# Tuning a minibinder against a universal stress protein

The surface covered here belongs to a universal stress protein from Verrucomicrobiota. It runs from a helical stretch near the N-terminus, across a helix rich in aromatic residues, to a β-strand near the C-terminus. A 65-residue minibinder meets it with two helices and a short strand. All structures and binding outcomes here come from prediction, and none has been measured.

Target sequence: METKQPLTSSLALNRILVPVDFSGFSSKAVRYAVRFAEQFGATLYLLYVLERSSFITGTDGVVITLPEGQMMNTTKTKLAAFAAEEIKEPVPVHTEVRIGRPYEEVINLAREMQVDLIIIATHGYTGLKHVFLGSTAELVVRHAPCPVLVVREKEHEFIAE

Starting binder: MEERIKRYRRRARVLKERAKRAEKELEKSGDPEIKREVKDLLFMAEFFDGVAENAEKNGPFVFEV

Predicted starting complex, target first:
């Protein structure tokens, strides 16, 4: 094991925000984030955003509204488990769950915590490769207060098969 | 603005220097973890150079992988 000296304050990258949706795409984004965190000694912020539609379920025309507190607690537990599974490296990790529109909450947290880098997947919630205008990633790139690394699904990029 | 660009360029430079040192260790050991570290360092350097280049044009930077 080699000792890596984190970069100094003038070159530091301190906080990295990774929006996640528990998909393989967001797992890829987390892997990139870990690499940056190892080099810079950065803290990772994993953010999951609960959309209002997540509190509504129903069948046969019956609408059922799930309790907000229960949804928050369940989601926090799931996010903590996701972080523990995906991040084995000894990097500082903070998990955050918010309610709202995904891109807005990403931007809000980035500003609140003065995030230095956002790493976000483009096809994380629907699997639609060609969704473009209005996607969370596009809106985050447009409004981000810091650089954004966009992680896209690469078809057949060195697939081991 | 200009200070931010210089900071990104310095980050890229330091990452490349670390990659050169890691390459020397790779030649001695052949350690696949060091090989991966070299690739990661060069990727991050490319990212920050790209950020700096785009900031000179006053645009947001997107790097896709």
């Amino acid at each position: 094991m080699e000792t890596k000296q984190p970069l100094t304050s003038s070159l530091a990258l301190n906080r990295i925000l990774v929006p996640v949706d528990f998909s393989g795409f967001s797992s890829k984004a987390v892997r990139y984030a870990v690499r940056f965190a190892e080099q810079f000694g950065a803290t990772l912020y994993l953010l999951y955003v609960l959309e209002r539609s997540s509190f509504i379920t129903g069948t046969d025309g019956v609408v059922i509204t799930l309790p907000e507190g229960q949804m928050m607690n369940t989601t926090k537990t799931k996010l903590a488990a996701f972080a523990a599974e995906e991040i084995k490296e000894p990097v500082p990790v903070h998990t955050e769950v918010r309610i709202g529109r995904p891109y807005e909450e990403v931007i809000n947290l980035a500003r609140e915590m003065q995030v230095d880098l956002i790493i976000i997947a483009t096809h994380g919630y629907t699997g639609l490769k060609h969704v473009f205008l209005g996607s969370t990633a596009e809106l985050v790139v447009r409004h981000a207060p810091c650089p954004v690394l966009v992680v896209r699904e690469k078809e057949h990029e060195f697939i081991a098969e | 603005m200009e200070e931010r660009i210089k900071r990104y360029r310095r980050r890229a430079r330091v990452l490349k220097e670390r990659a050169k040192r890691a390459e020397k260790e790779l030649e001695k050991s052949g350690d696949p973890e060091i090989k991966r570290e070299v690739k990661d360092l060069l990727f991050m350097a490319e990212f920050f150079d790209g950020v700096a280049e785009n900031a000179e044009k006053n645009g947001p930077f997107v790097f896709e992988v």

The binder's helix 1 lies against target L7, S10 and L11. Its helix 2 covers target Y32, R35, F36, Q39 and F40 and reaches L117 and L149, while its strand pairs with the target's around V150. Each round mutates the parent sequence, meaning the best design so far, and is compared with it. Mutations always refer to the binder.

## The helices and the patch around target F36

Round 1 combines R10Q and F43K, and is predicted to bind worse. Binder position 10 touches target L11 with either side chain. The larger change is at 43, where phenylalanine rests against target Y32, F36 and L149 and lysine finds no lasting contact. Uncovering those nonpolar side chains is the likely cost, though neither mutation is tested alone. The starting design remains the parent sequence.

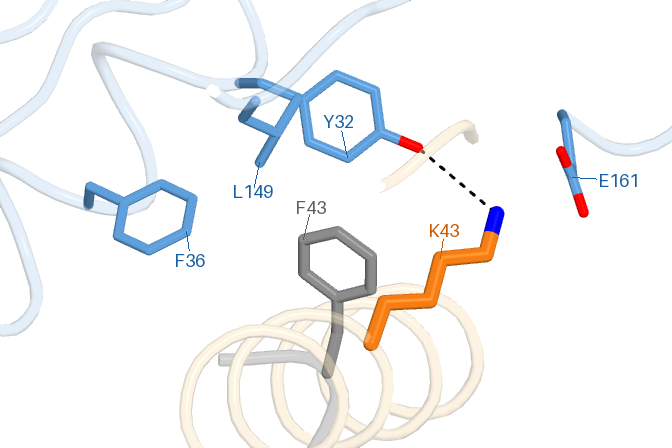
F43K beside target Y32, F36 and L149, with the old side chain gray, the new one orange and the target's residues blue. The close-ups each come from a single predicted structure, whose polar contacts are dashed; the description keeps to bonds found in a majority of the models.

In round 2, F47Y alone is predicted to diminish binding sharply. Binder F47 sits among target F36, L117 and L149, and with tyrosine there the complex can no longer be modelled with confidence. The only addition is a hydroxyl, which suggests that this greasy site has no room or no hydrogen-bond partner for it.

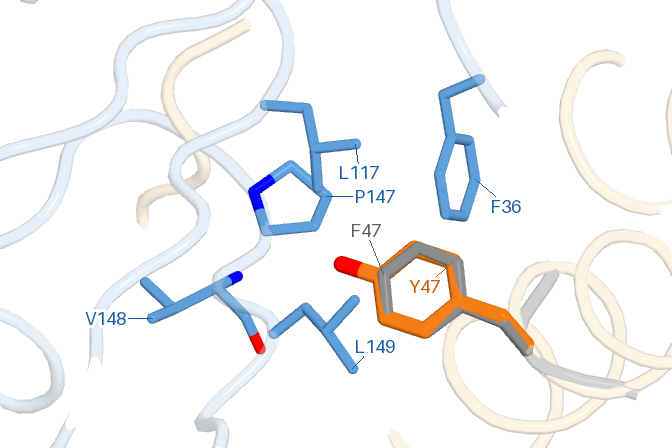
F47Y laid onto the earlier design's pose, with target F36, L117 and L149.

Round 3 tries F47M with F61A, and underperforms badly in silico. No reliable placement emerges. Methionine is nonpolar but lacks the flat ring that meets target F36, so hydrophobicity may not be enough at 47. Binder F61 only grazes target V148, but its loss could also contribute.

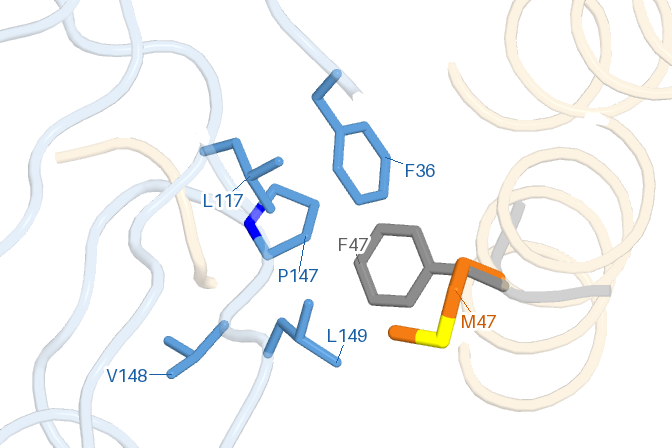
F47M laid onto the earlier design's pose, among target F36, L117 and L149.

R36M and F48L, in round 4, give what is expected to be a much weaker binder. Methionine at binder position 36 removes a positive charge from beside target R35 but makes no stable contact. Leucine at 48 keeps target F36 and F40 yet no longer reaches L13, and binder F43 slips off target F36. The smaller side chain may underfill this patch, although the two mutations cannot be separated.

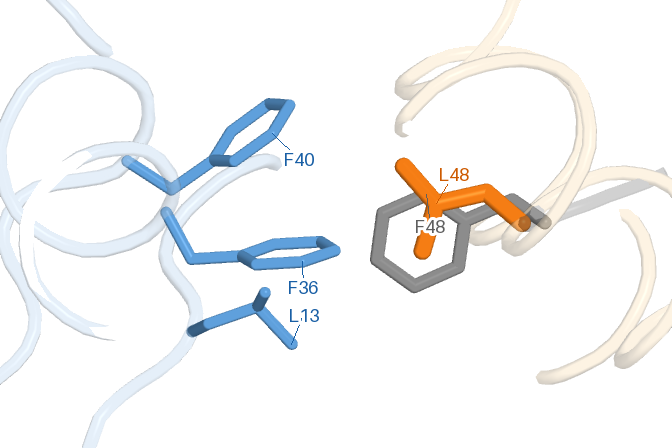
F48L with target L13, F36 and F40.

Round 5 pairs R18M with F43D and is predicted to bind far worse, leaving the binder's position uncertain. Binder R18 lies against target L7 and hydrogen-bonds to Q39 and the Q5 backbone, bonds that a methionine side chain cannot donate. Aspartate at 43 puts a short, charged group where a ring covered target Y32, F36 and L149. Either could be responsible.

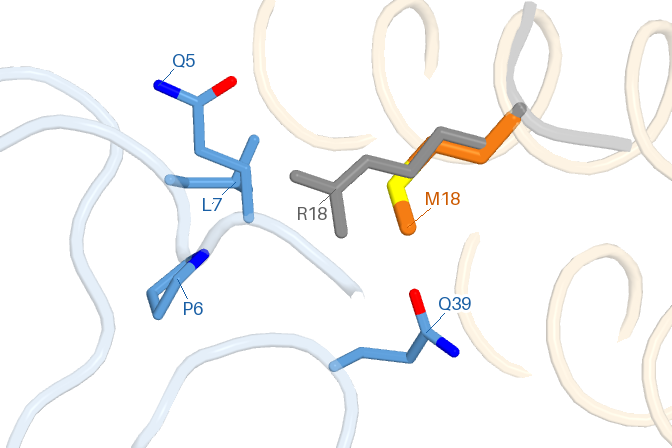
R18M laid onto the earlier design's pose, near target Q5, L7 and Q39.

## The middle of helix 2

Round 6 makes the single mutation M44I, which is predicted to boost binding. Methionine touches target R35, F36 and Q39, whereas isoleucine trades R35 for F40 and so meets both phenylalanines. A compact, β-branched side chain plausibly suits this spot better than a long, flexible one.

The rest of the interface adjusts too. Binder F61, V62 and V65 pick up target P147, V148 and L149, respectively. Binder R11 loses target F40, binder F48 loses target F36, and binder R18 gives up its hydrogen bond to target Q39. M44I enters the parent sequence.

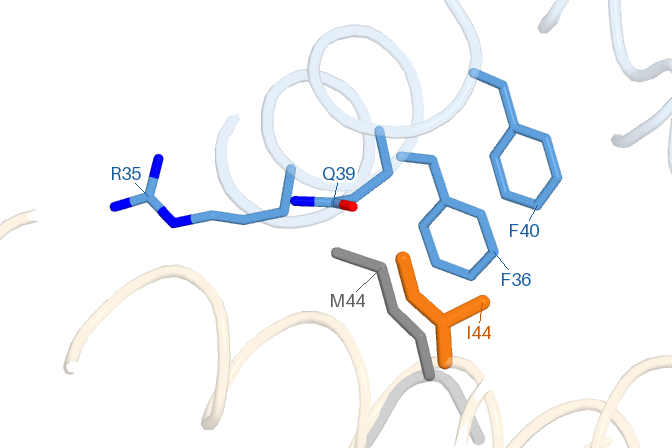
M44I with target R35, F36, Q39 and F40.

In round 7, I44L is predicted to diminish binding greatly. Leucine touches the same target F36, Q39 and F40, so the contacts do not explain the drop. The two residues are isomers that branch at different carbons, which points to fine shape as a possible cause. I44 stays.

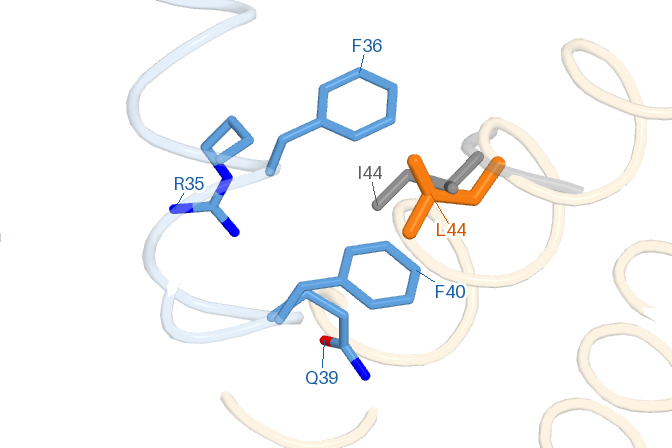
I44L against target F36, Q39 and F40.

## The strand pairing

Round 8 introduces F63Y and E64W, and outperforms the parent sequence in silico. With either ring, binder position 63 lies on target L149 and keeps its backbone hydrogen bonds to V148 and V150. At 64, glutamate touches target V150 and forms a salt bridge with R152, while tryptophan gives up the charge pairing and lies against both. Binder V65 also gains a backbone hydrogen bond to target R152.

Covering the valine and the arginine's long side chain may be worth more than an exposed salt bridge, but the credit belongs to the pair. Both mutations are carried forward.

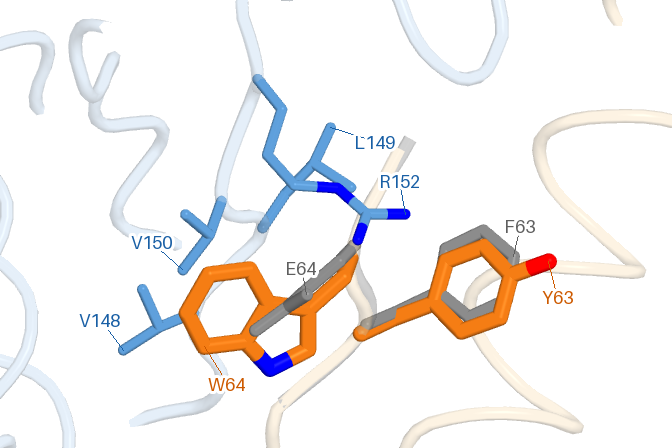
F63Y and E64W along target V148, L149, V150 and R152.

With V62R and Y63L, round 9 is expected to be a far weaker binder, and it yields no trustworthy complex. Binder V62 nestles against target V141 and V148, an awkward setting for a long, charged arginine. Leucine at 63 removes the ring over target L149. Together they may unsettle the strand pairing.

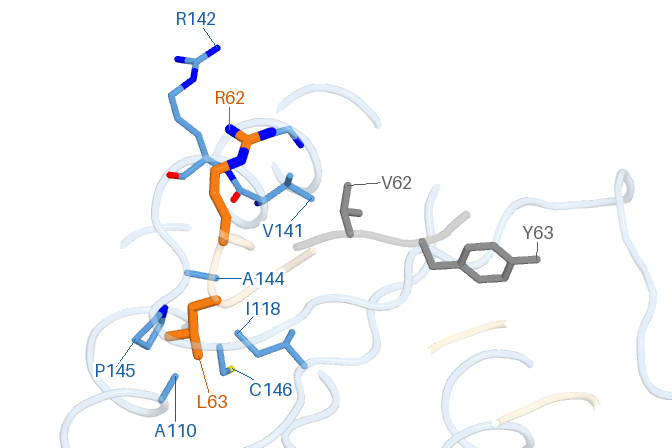
V62R and Y63L laid onto the earlier design's pose, with target residues including E138, V141 and R142.

## The helical face and its borders

Round 10, F43T plus P60A, is predicted to bind worse. In the parent sequence, binder F43 spans target Y32, F36, L149 and F158, but threonine only brushes Y32. Alanine in the binder's loop loses proline's contact with target V141, and binder V65 drops the bond to target R152 that it gained in round 8. Both mutations shrink nonpolar contact, which probably explains the decline.

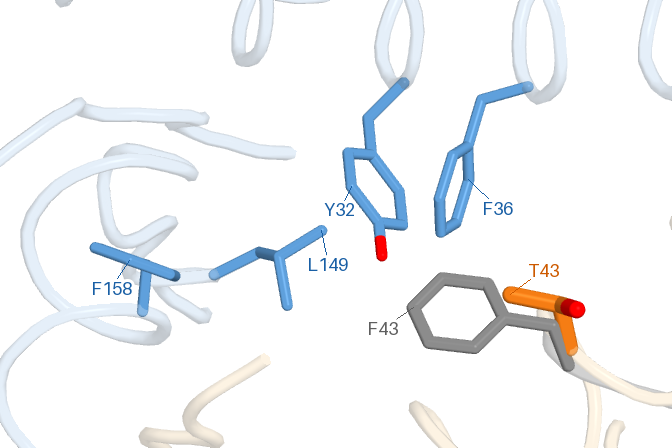
F43T with target Y32, F36, L149 and F158.

L41F and F47R make up round 11, which underperforms heavily in silico. The binder has no dependable position on the target. Phenylalanine adds bulk where binder L41 meets target Q39, and arginine brings a charge to a site lined by target F36, L117, V148 and L149. Given round 2, position 47 is the stronger suspect.

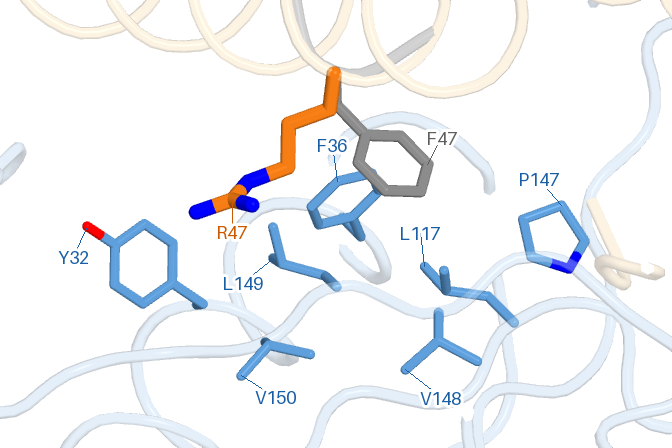
F47R laid onto the earlier design's pose, among target F36, L117, V148 and L149.

Round 12 combines Y8R, R11Q and F47Y, and is predicted to bind much worse, again without a credible pose. The mutations remove the ring that binder Y8 rests on target P147, and the arginine that hydrogen-bonds to the backbone of target L11 and A12. Since F47Y had a similar effect alone, this round says little about helix 1.

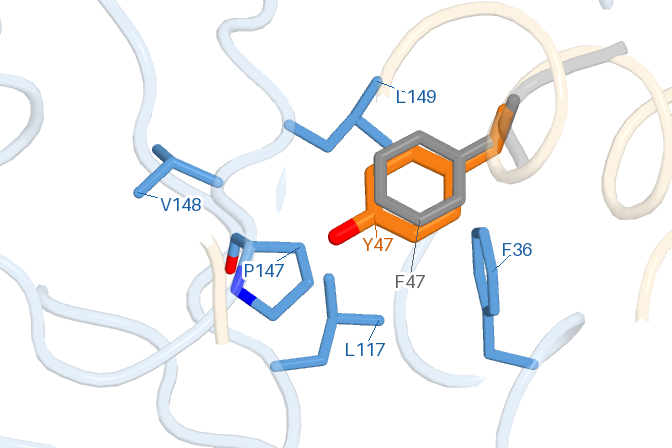
F47Y laid onto the earlier design's pose, beside target F36, L117 and L149.

In round 13, E37N, V51I and W64I together are predicted to boost binding. Binder E37 hardly reaches target T3 and Q39, whereas asparagine hydrogen-bonds to Q39. Isoleucine's extra carbon at 51 turns a glancing touch into real contact with target P147. At 64, isoleucine keeps target V150 and R152 and adds V131, so an aromatic ring appears unnecessary there, and β-branching generally suits a strand.

Elsewhere, binder R11 gains a hydrogen bond to the target S10 backbone, and binder F43 loses target F158. Each mutation adds a contact, but their shares are unknown. All three join the parent sequence.

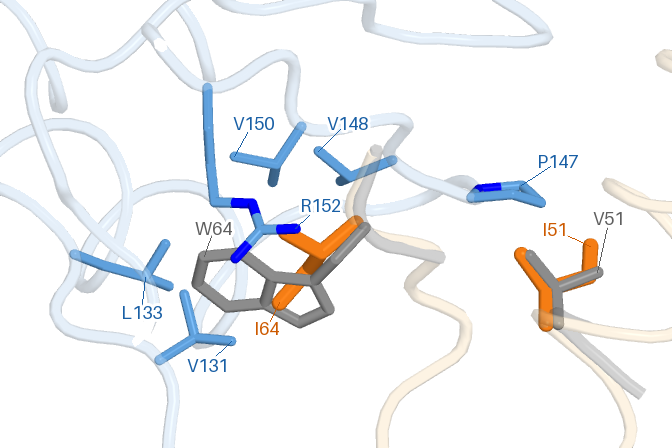
W64I and V51I with target V131, P147, V150 and R152.

Round 14 tests R36L with F47H and is expected to be a much weaker binder. No convincing complex forms. Leucine removes binder R36's like-charge pairing with target R35, but also its salt bridge to target E38. Histidine keeps a ring at 47, though a smaller, polar one that seems poorly matched to target F36, L117 and L149.

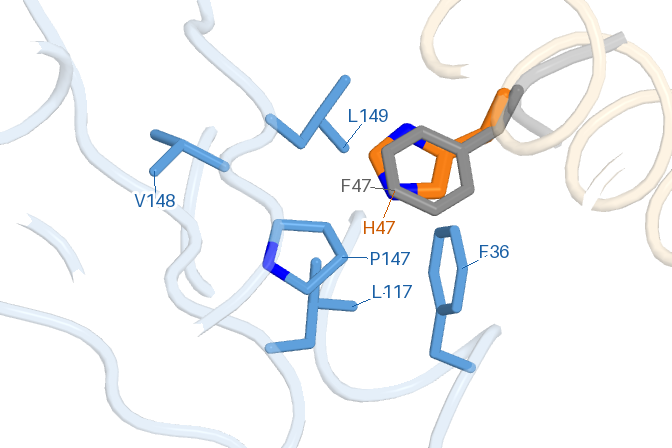
F47H laid onto the earlier design's pose, with target F36, L117 and L149.

The round 15 set, L41Y, I44Y and I51V, is predicted to diminish binding severely. Tyrosine at 41 still touches target Q39. Tyrosine at 44 keeps target F36, Q39 and F40 and even hydrogen-bonds to the R35 backbone. However, valine at 51 nearly loses target P147, binder N37 loses its bond to target Q39, and binder D40 no longer lies against target R35. Two bulky rings may keep the helix from seating closely, and a new hydrogen bond does not make up for the losses.

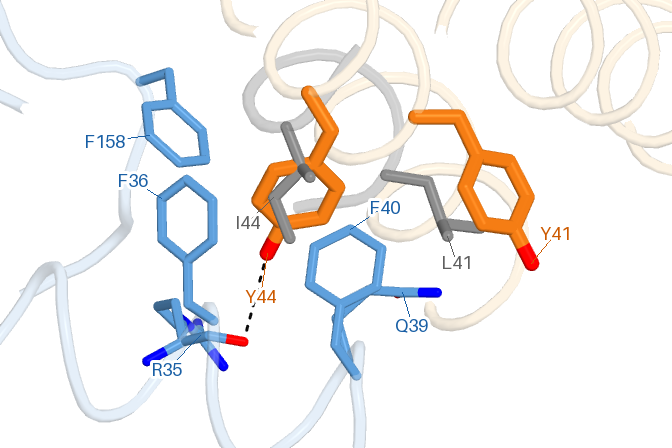
I44Y and L41Y with target R35, F36, Q39 and F40.

Round 16 brings Y8I, R11K and F43E, and underperforms by a wide margin in silico. Isoleucine at 8 scarcely reaches target P147. Lysine at 11 stays on target L11, with its hydrogen bond going to the backbone of A12 instead of S10. Glutamate at 43 forms a salt bridge with target R35 but abandons Y32, F36 and L149.

The nearby packing shifts as well: binder F47 trades target L117 for Y32, binder I44 loses target F40, and binder F48 gains target L13 and F36. A charge pair seems a poor substitute for the ring at 43, though the other mutations may share the blame.

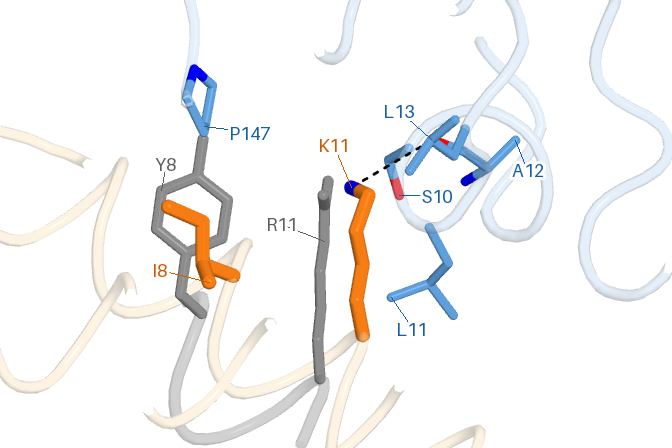
R11K and Y8I with target S10, L11, A12 and P147.

## The flanks of the interface

In round 17, V62F on its own is predicted to bind worse. Phenylalanine touches target V141 and V148 just as valine does, so the contacts offer no explanation. The compact valine may simply fit beside the paired strands more easily.

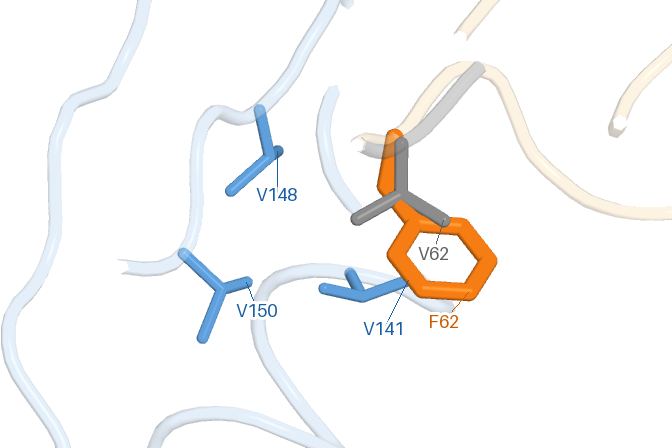
V62F beside target V141, V148 and V150.

Round 18 makes R11M, which performs about the same in silico. Methionine loses arginine's hydrogen bond to the target S10 backbone, keeps target L11 and adds F40. The extra nonpolar contact may offset the lost bond. The parent sequence keeps R11.

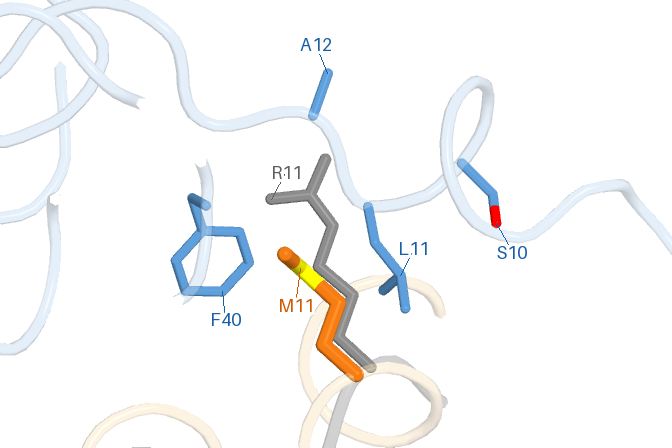
R11M with target S10, L11, A12 and F40.

V62W and Y63M, in round 19, are expected to make a weaker binder. Tryptophan reaches target L133 and V150 as well as V141 and V148. Methionine keeps the backbone hydrogen bonds at 63 but loses target L149. That loss could matter, as could the bulk at 62, and touching more residues does not ensure a better fit.

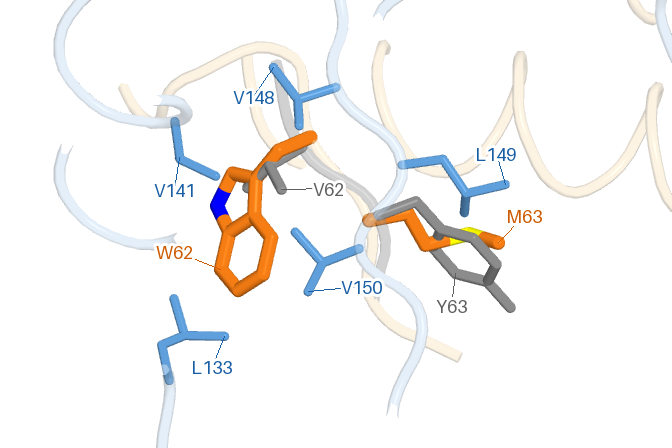
V62W and Y63M with target L133, V141, V148, L149 and V150.

## What this surface asks of a binder

The best design is the one from round 13. It differs from the start by E37N, M44I, V51I, F63Y and E64I, has a confidently modelled interface, and is predicted to bind far better.

Final binder: MEERIKRYRRRARVLKERAKRAEKELEKSGDPEIKRNVKDLLFIAEFFDGIAENAEKNGPFVYIV

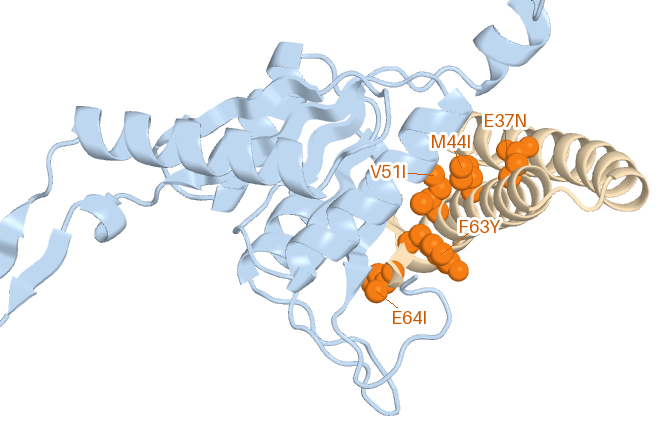
The final complex, with the target pale blue, the binder pale orange and the side chains that differ from the start as orange spheres.

The predictions favor a closely fitted nonpolar face on helix 2. Binder position 47 wants phenylalanine against target F36, L117 and L149: every variant replacing it loses a reliable pose, even the one that only adds a hydroxyl. Position 44 prefers isoleucine to methionine or leucine against target F36 and F40. Phenylalanine also looks preferable at 43 and 48, although those positions only change alongside others.

On the strand, the predictions favor backbone pairing with target V148, V150 and R152, with valine at binder position 62 and an aromatic ring at 63 over target L149. Isoleucine at 64 and 51 and asparagine at 37 are supported as a group, meeting target V150, P147 and Q39, respectively. Position 11 accepts either arginine or methionine.

The changes to avoid, by these predictions, are polar or charged groups at 43 and 47 and extra bulk at 44 and 62. New salt bridges and hydrogen bonds are unlikely to help if they cost nonpolar packing.